Side-chain preferences of a nanobody against L-2-amino-thiazoline-4-carboxylic acid hydrolase

An aspartate on a helix, close to an exposed beta strand, is the landmark of this site on the target, a bacterial L-2-amino-thiazoline-4-carboxylic acid hydrolase. Nothing here is measured in a lab: the structures are computed, and each effect is judged from the predicted interface.

Target sequence: MIKNEASDRGQHIKDLRDAIEHRATWFYYLVQEAKKRGLDYDFASDAITACGCFHGDSKYTKTDDLKAFAPEFVSDNVCNIFEMDTEVTDDEFNITFHYCPLVAAWKKLTDDEEEIAKLCDIAMDGDRGICSTFPDFEFELGKTIAKGDPICEVCFRKKQK

Starting nanobody: DVQLVESGGGLVQPGGSLRLSCAASGRTESIHSMGWFRQAPGKEREFIGAIDIAKPIYYYALSEKGRFTISRDNSKNTLYLQMNSLRPEDTAVYYCAALLAREFITLENVDYWGQGTLVTVSS

The predicted pose of the binder on its target:
Amino acid sequence: MIKNEASDRGQHIKDLRDAIEHRATWFYYLVQEAKKRGLDYDFASDAITACGCFHGDSKYTKTDDLKAFAPEFVSDNVCNIFEMDTEVTDDEFNITFHYCPLVAAWKKLTDDEEEIAKLCDIAMDGDRGICSTFPDFEFELGKTIAKGDPICEVCFRKKQK
Amino acid sequence: DVQLVESGGGLVQPGGSLRLSCAASGRTESIHSMGWFRQAPGKEREFIGAIDIAKPIYYYALSEKGRFTISRDNSKNTLYLQMNSLRPEDTAVYYCAALLAREFITLENVDYWGQGTLVTVSS
Repeated sequence: MIKNEASDRGQHIKDLRDAIEHRATWFYYLVQEAKKRGLDYDFASDAITACGCFHGDSKYTKTDDLKAFAPEFVSDNVCNIFEMDTEVTDDEFNITFHYCPLVAAWKKLTDDEEEIAKLCDIAMDGDRGICSTFPDFEFELGKTIAKGDPICEVCFRKKQK
Repeated sequence: DVQLVESGGGLVQPGGSLRLSCAASGRTESIHSMGWFRQAPGKEREFIGAIDIAKPIYYYALSEKGRFTISRDNSKNTLYLQMNSLRPEDTAVYYCAALLAREFITLENVDYWGQGTLVTVSS
């Protein structure tokens, strides 16, 4: 059972959340049209991974230091959009999300909670793609609101030798 | 200018807990991050943890992960350090620090230091 309630973060954050919902709505309908044509989710995963790789190479300063990466990844806007709590050490960069506007959009479009969980996992291919452009980091997805958890857990971790 | 005043230091037994406070005053809206450092006798001052205030992002030294927790009361511009499972090696002067630049806070870039509060962990 998915629970996903926004806190009020002001009109600017509401407008950004609305834009993200629009993107999530496009994603949903693209997937539905692909399924009508006999495709599975692989096309979406491949596309979103490529998007992540593009952003990883163009949007972020290359570094092997999680403390340098974290403030670029968790911008002021992003932190408020997803209601994030973030903890960083030399070994781990852990983000807890308390709200997801993507899930908010998908809940308006379908009651199929298993599909919402799948769409969330595919959307995370963006972050996996970003992470893949940093040779010293690896990505881990924990709990997700889309799976009925109270929070989402995202981790960038320094690779072990 | 920014002024930082630490409090809450004192004598505590091994295994005990202590909460330090750092009250910020002055032009506190200029502060990007706040942190805790400590200096044991004969040792260099070392990083414990910090907060990027606006987001927030919490940073912790690996050695203190799980034992020490940073929190903040935004309405009072006060940074806290909760220290649990204290050991004699934690005996040090604990310093609050503030940085105005949008960077990770380090010994080299701190803009403002508090005067420090002594924590002694002993039987």

Numbering runs sequentially along each chain and follows no antibody scheme. In the starting model, the binder's CDR2 and adjoining framework pair with the target strand at Thr86 and Val88, while CDR3 reaches the target's Lys67 and that aspartate, Asp76. Each mutant is made from the best design so far, the incumbent, and compared with it.

Y58L replaces the binder's Tyr58, a CDR2 residue whose backbone hydrogen-bonds to that of target Thr86 and Val88. It is predicted to be neutral, so the start remains the incumbent. Leucine keeps the pairing and also touches target Glu87, which suggests that the ring is dispensable.

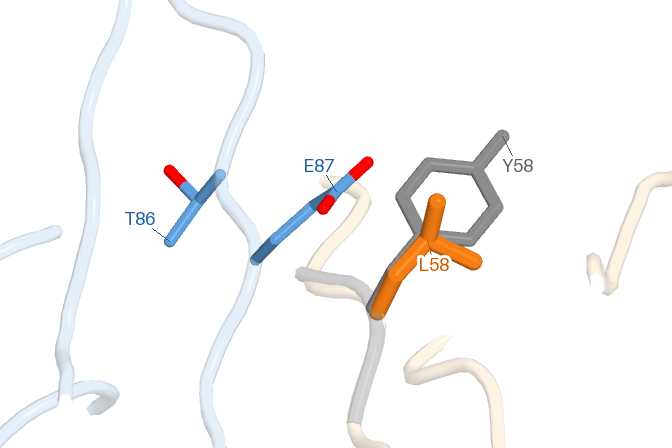
Y58L beside Thr86 and Glu87, with the old side chain in gray, the new one in orange and target residues in blue. Here and below, any dashes link polar atoms that lie close in one sampled model; only those that persist from model to model count as bonds in the text.

K55R changes the CDR2 lysine that hydrogen-bonds to the target backbone at Pro71 and Val74 and rests against Ser75, Asp76 and Cys79. The mutant comes out ahead in the prediction and becomes the incumbent. Arginine lies against Pro71 and Cys79 and forms a salt bridge with Asp76. Its longer reach and broad guanidinium group probably meet the carboxylate more easily than lysine's amine does.

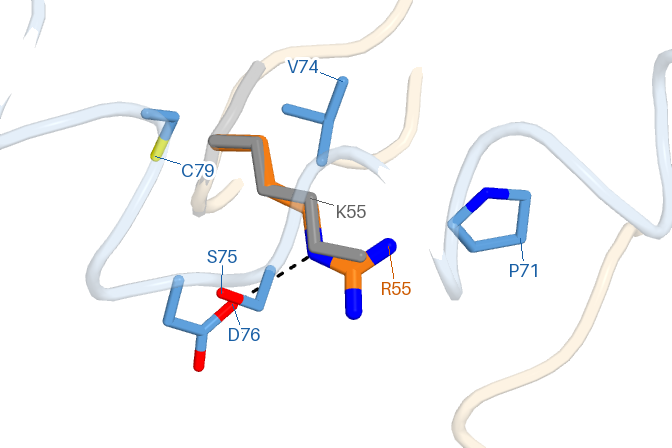
K55R with target Pro71, Val74, Ser75, Asp76 and Cys79.

Y59F removes the hydroxyl from a CDR2 tyrosine that sits against target Lys67 and Val88. Predicted binding is about the same, and tyrosine stays. Phenylalanine keeps those contacts, so the hydroxyl seems to add little. Nearby, the binder's Arg55 gains a hydrogen bond to the backbone of target Val74.

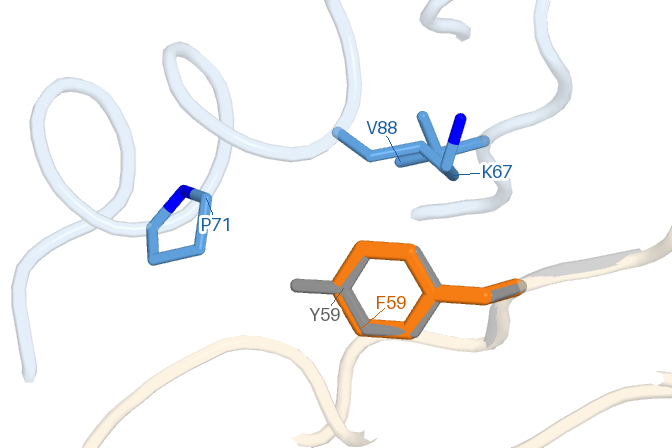
Y59F with target Lys67, Pro71 and Val88.

R55L puts leucine in place of the arginine that contacts target Pro71 and Cys79 and pairs with Asp76. It is predicted to impair binding severely. The complex can no longer be modelled with confidence, plausibly because a short, uncharged side chain offers neither a salt bridge nor hydrogen bonds.

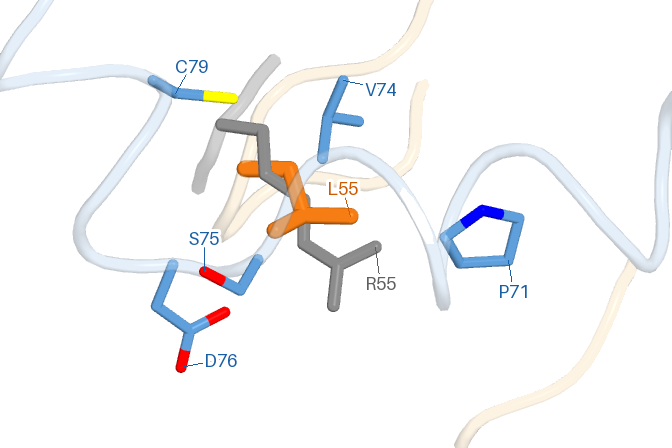
R55L with target Pro71, Val74, Ser75, Asp76 and Cys79.

Y58V returns to the binder's Tyr58, which in the incumbent pairs with target Thr86 and Val88 and also touches Glu87. This mutant comes out behind in the prediction and is set aside. The pairing survives and the binder's Arg55 gains a bond to the target's Val74 backbone, but the Glu87 contact goes. Valine may be too short to cover the neighboring strand, though the contacts alone do not settle the cause.

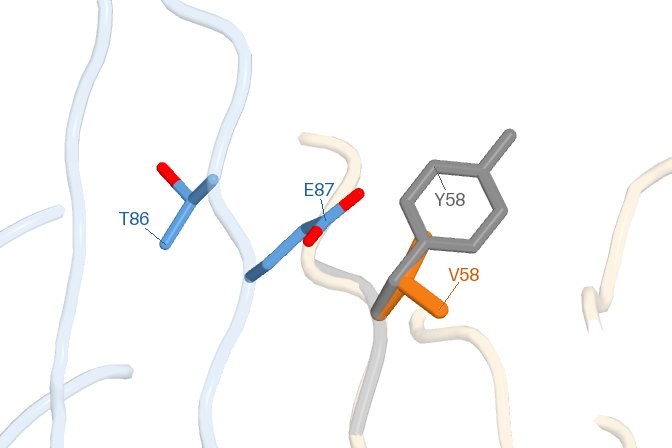
Y58V with target Thr86 and Glu87.

R55W swaps the arginine spanning target Pro71, Asp76 and Cys79 for tryptophan. The replacement is predicted to be strongly deleterious, and the nanobody has no reliable placement. A large ring apparently cannot stand in for a flexible, positive side chain.

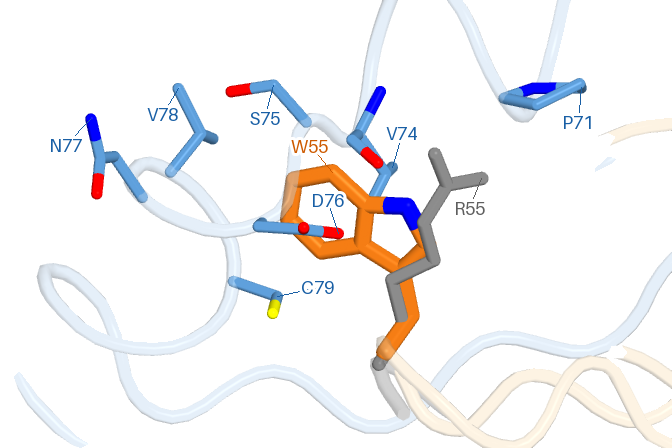
R55W overlaid on the incumbent's pose, near target Pro71, Asp76, Val78 and Cys79.

R55Y tries tyrosine at the same position, in place of the partner of target Asp76. It falls far behind in the prediction, with no trustworthy structure to inspect. A hydroxyl can donate a hydrogen bond, but it brings no charge and probably sits in the wrong place on its rigid ring.

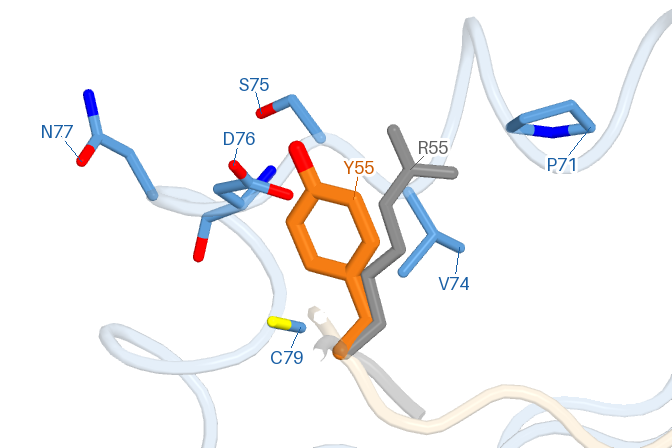
R55Y overlaid on the incumbent's pose, near target Pro71, Asp76, Asn77 and Cys79.

R55F exchanges that arginine, with its salt bridge and its contacts to target Pro71 and Cys79, for phenylalanine. Predicted binding drops sharply and the binding mode is uncertain, so Arg55 stays. As with the other uncharged replacements, the likely problem is a poor match to a carboxylate and backbone carbonyls.

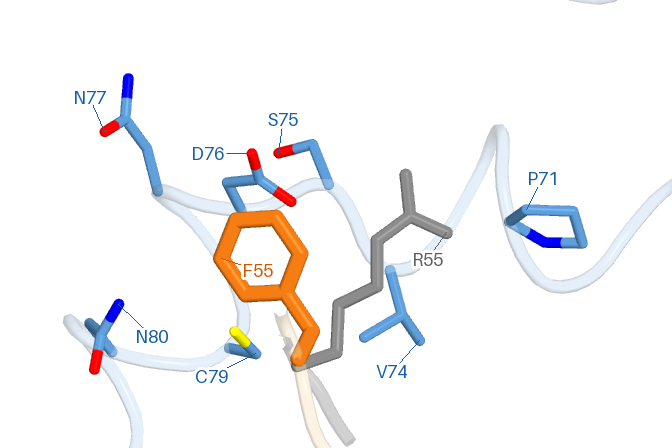
R55F overlaid on the incumbent's pose, near target Pro71, Asp76, Cys79 and Asn80.

P56N replaces a CDR2 proline that only grazes target Thr86. It is predicted to improve binding and is carried forward with K55R. Asn56 hydrogen-bonds to target Asp85 and the backbone of Met84, and its own backbone pairs with Thr86. Proline lacks an amide hydrogen, so replacing it probably extends the strand pairing while adding a useful polar side chain. Elsewhere in the binder, Arg55 gains a bond to the target's Val74 backbone, Ile57 a contact with target Ala70, and Tyr60 one with target Glu87.

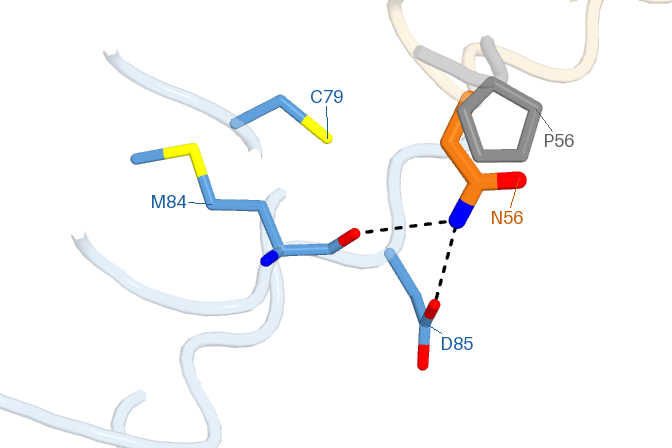
P56N with target Cys79, Met84 and Asp85.

F104L alters the CDR3 phenylalanine that leans on target Lys67. The replacement is predicted to be beneficial and joins the incumbent. Leucine hardly reaches Lys67, while the binder's Arg55 picks up a contact with target Ser75. A smaller residue may let CDR2 settle better, but the local contacts do not explain the gain.

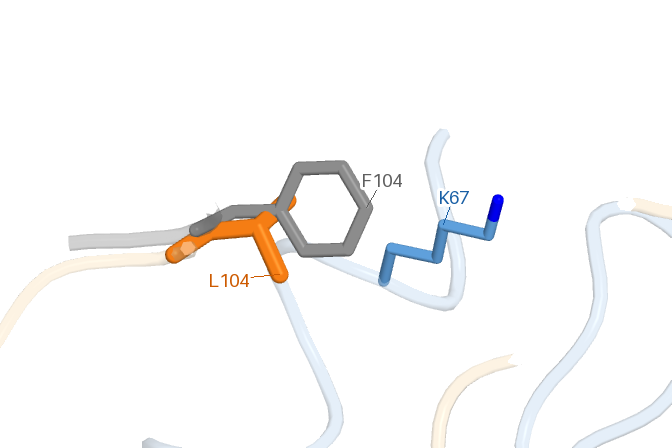
F104L with target Lys67.

E29D shortens a CDR1 glutamate that has no consistent contact with the target. The prediction is essentially unchanged, and glutamate stays. Aspartate makes no lasting contact either, as expected for a position outside the interface.

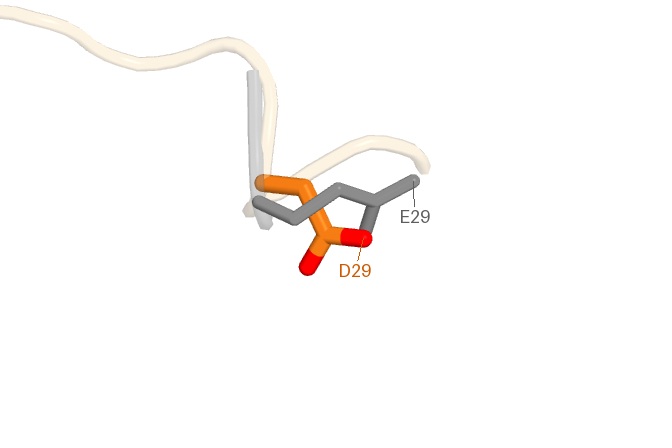
E29D, with no target residue near enough to draw.

Y59V puts valine where the binder's Tyr59 meets target Lys67 and Val88. It is predicted to impair binding and is not kept. Valine still touches Lys67 but loses Val88, suggesting that it lacks the reach of either aromatic ring.

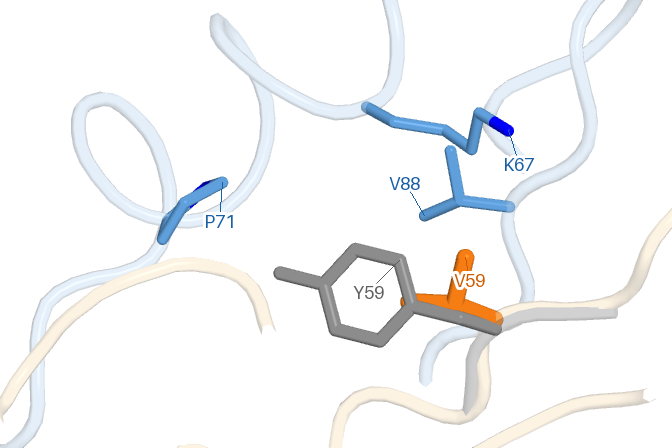
Y59V with target Lys67, Pro71 and Val88.

L104Q replaces the CDR3 leucine that just brushes target Lys67. The mutant comes out behind in the prediction, so leucine stays. Glutamine's contact is equally marginal, which leaves the loss unexplained, although the loop itself may prefer a nonpolar residue here.

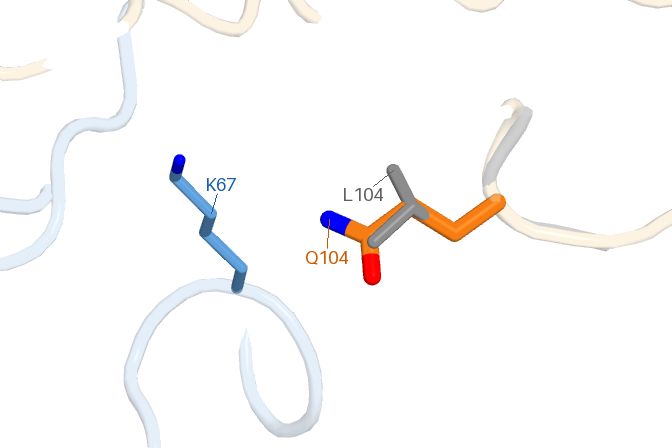
L104Q with target Lys67.

R102K changes the CDR3 arginine that makes its own salt bridge to target Asp76. The effect is predicted to be neutral, and the incumbent stands. Lysine holds no persistent contact with the target, so this bridge appears expendable, at least while the binder's Arg55 engages the same aspartate.

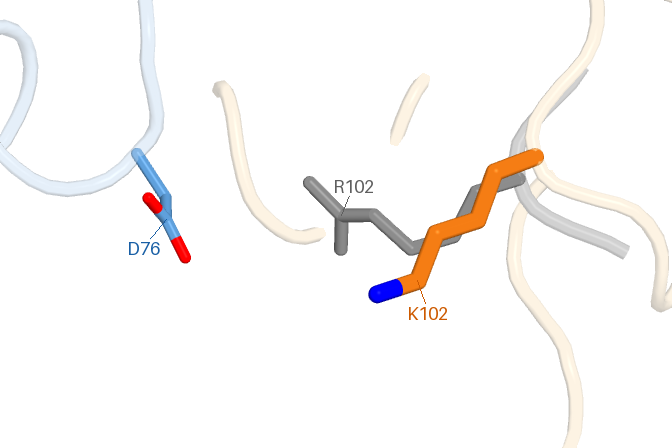
R102K with target Asp76.

I57L moves a methyl branch in the CDR2 residue nestled among target Ala70, Pro71, Val74 and Thr86. It is predicted to be strongly deleterious, and no dependable arrangement of the complex emerges. Since the two side chains match in size and are similarly hydrophobic, the likely issue is shape in a snug pocket. Ile57 stays.

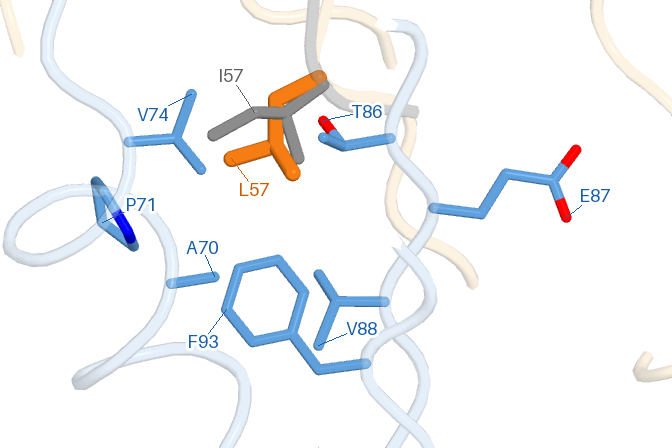
I57L with target residues including Ala70, Pro71, Val74, Thr86 and Phe93.

Y59R brings arginine to the position where the binder's tyrosine lies across target Lys67 and Val88. This mutant comes out far behind in the prediction and cannot be placed reliably. A positive charge probably fits badly between a lysine and a nonpolar valine, and the flat aromatic surface is lost too.

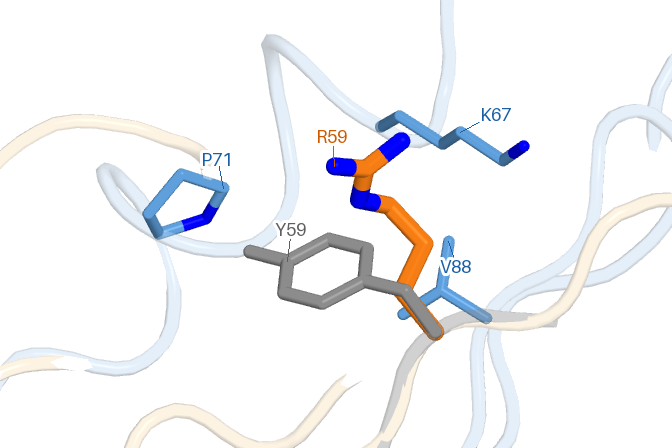
Y59R overlaid on the incumbent's pose, near target Lys67, Pro71 and Val88.

N56S shortens the CDR2 asparagine that hydrogen-bonds to target Met84, Asp85 and Thr86. The replacement is predicted to be deleterious, so asparagine is retained. Serine keeps the Asp85 bond and the backbone pairing with Thr86, but loses the bond to Met84, presumably because it cannot reach that far.

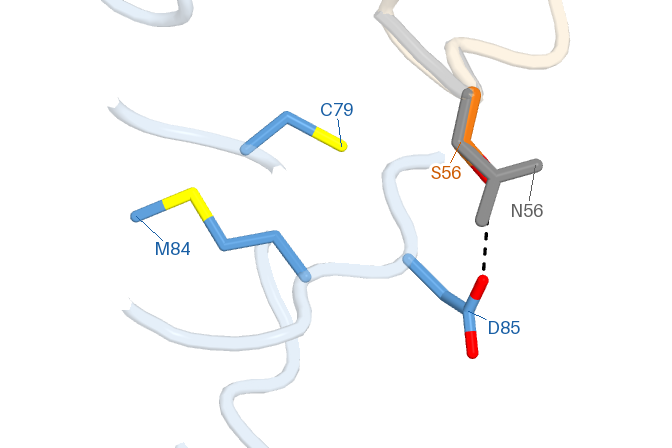
N56S with target Cys79, Met84 and Asp85.

Y58F takes the hydroxyl off the binder's Tyr58, whose backbone pairs with target Thr86 and Val88. It comes out level in the prediction, and tyrosine stays. The pairing is intact, consistent with a position that works mainly through its backbone.

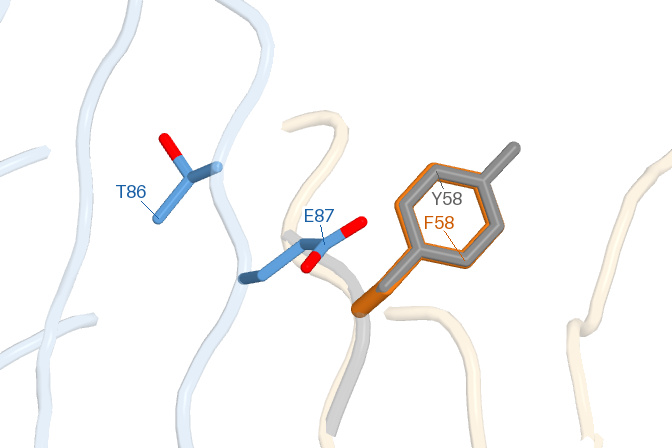
Y58F with target Thr86 and Glu87.

The best design overall is K55R/P56N/F104L, which comes out far ahead of the start in the prediction and has a confidently modelled interface.

Its sequence: DVQLVESGGGLVQPGGSLRLSCAASGRTESIHSMGWFRQAPGKEREFIGAIDIARNIYYYALSEKGRFTISRDNSKNTLYLQMNSLRPEDTAVYYCAALLARELITLENVDYWGQGTLVTVSS

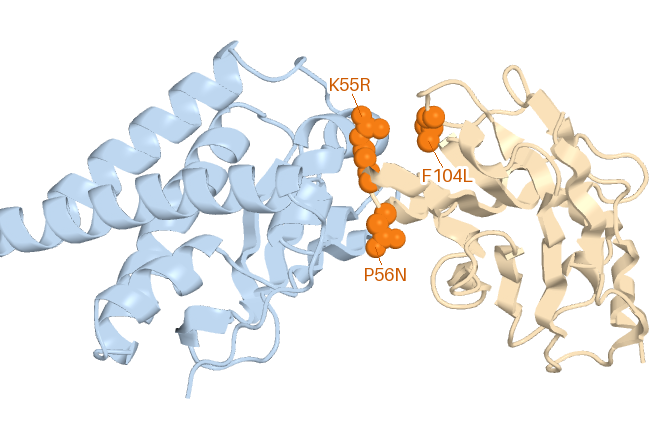
The final complex, with the target in pale blue, the binder in pale orange and the side chains that differ from the start as orange spheres.

The predictions favor a binder that pairs its backbone with the target strand at Thr86 and Val88, using positions 56, 58 and 60, and anchors that pairing with CDR2 side chains. They favor arginine at 55 for target Asp76 and the nearby backbone, asparagine at 56 for target Met84 and Asp85, isoleucine at 57 for the pocket between helix and strand, and an aromatic ring at 59 across target Lys67 and Val88. Binder position 58 accepts tyrosine, phenylalanine or leucine. In CDR3, leucine does best of the residues tried at 104, and either arginine or lysine serves at 102.

The changes predicted to cost most are leucine or an aromatic residue at binder position 55, leucine at 57 and arginine at 59. Valine at 58 or 59, serine in place of Asn56 and glutamine in place of Leu104 carry smaller predicted penalties and are also best avoided.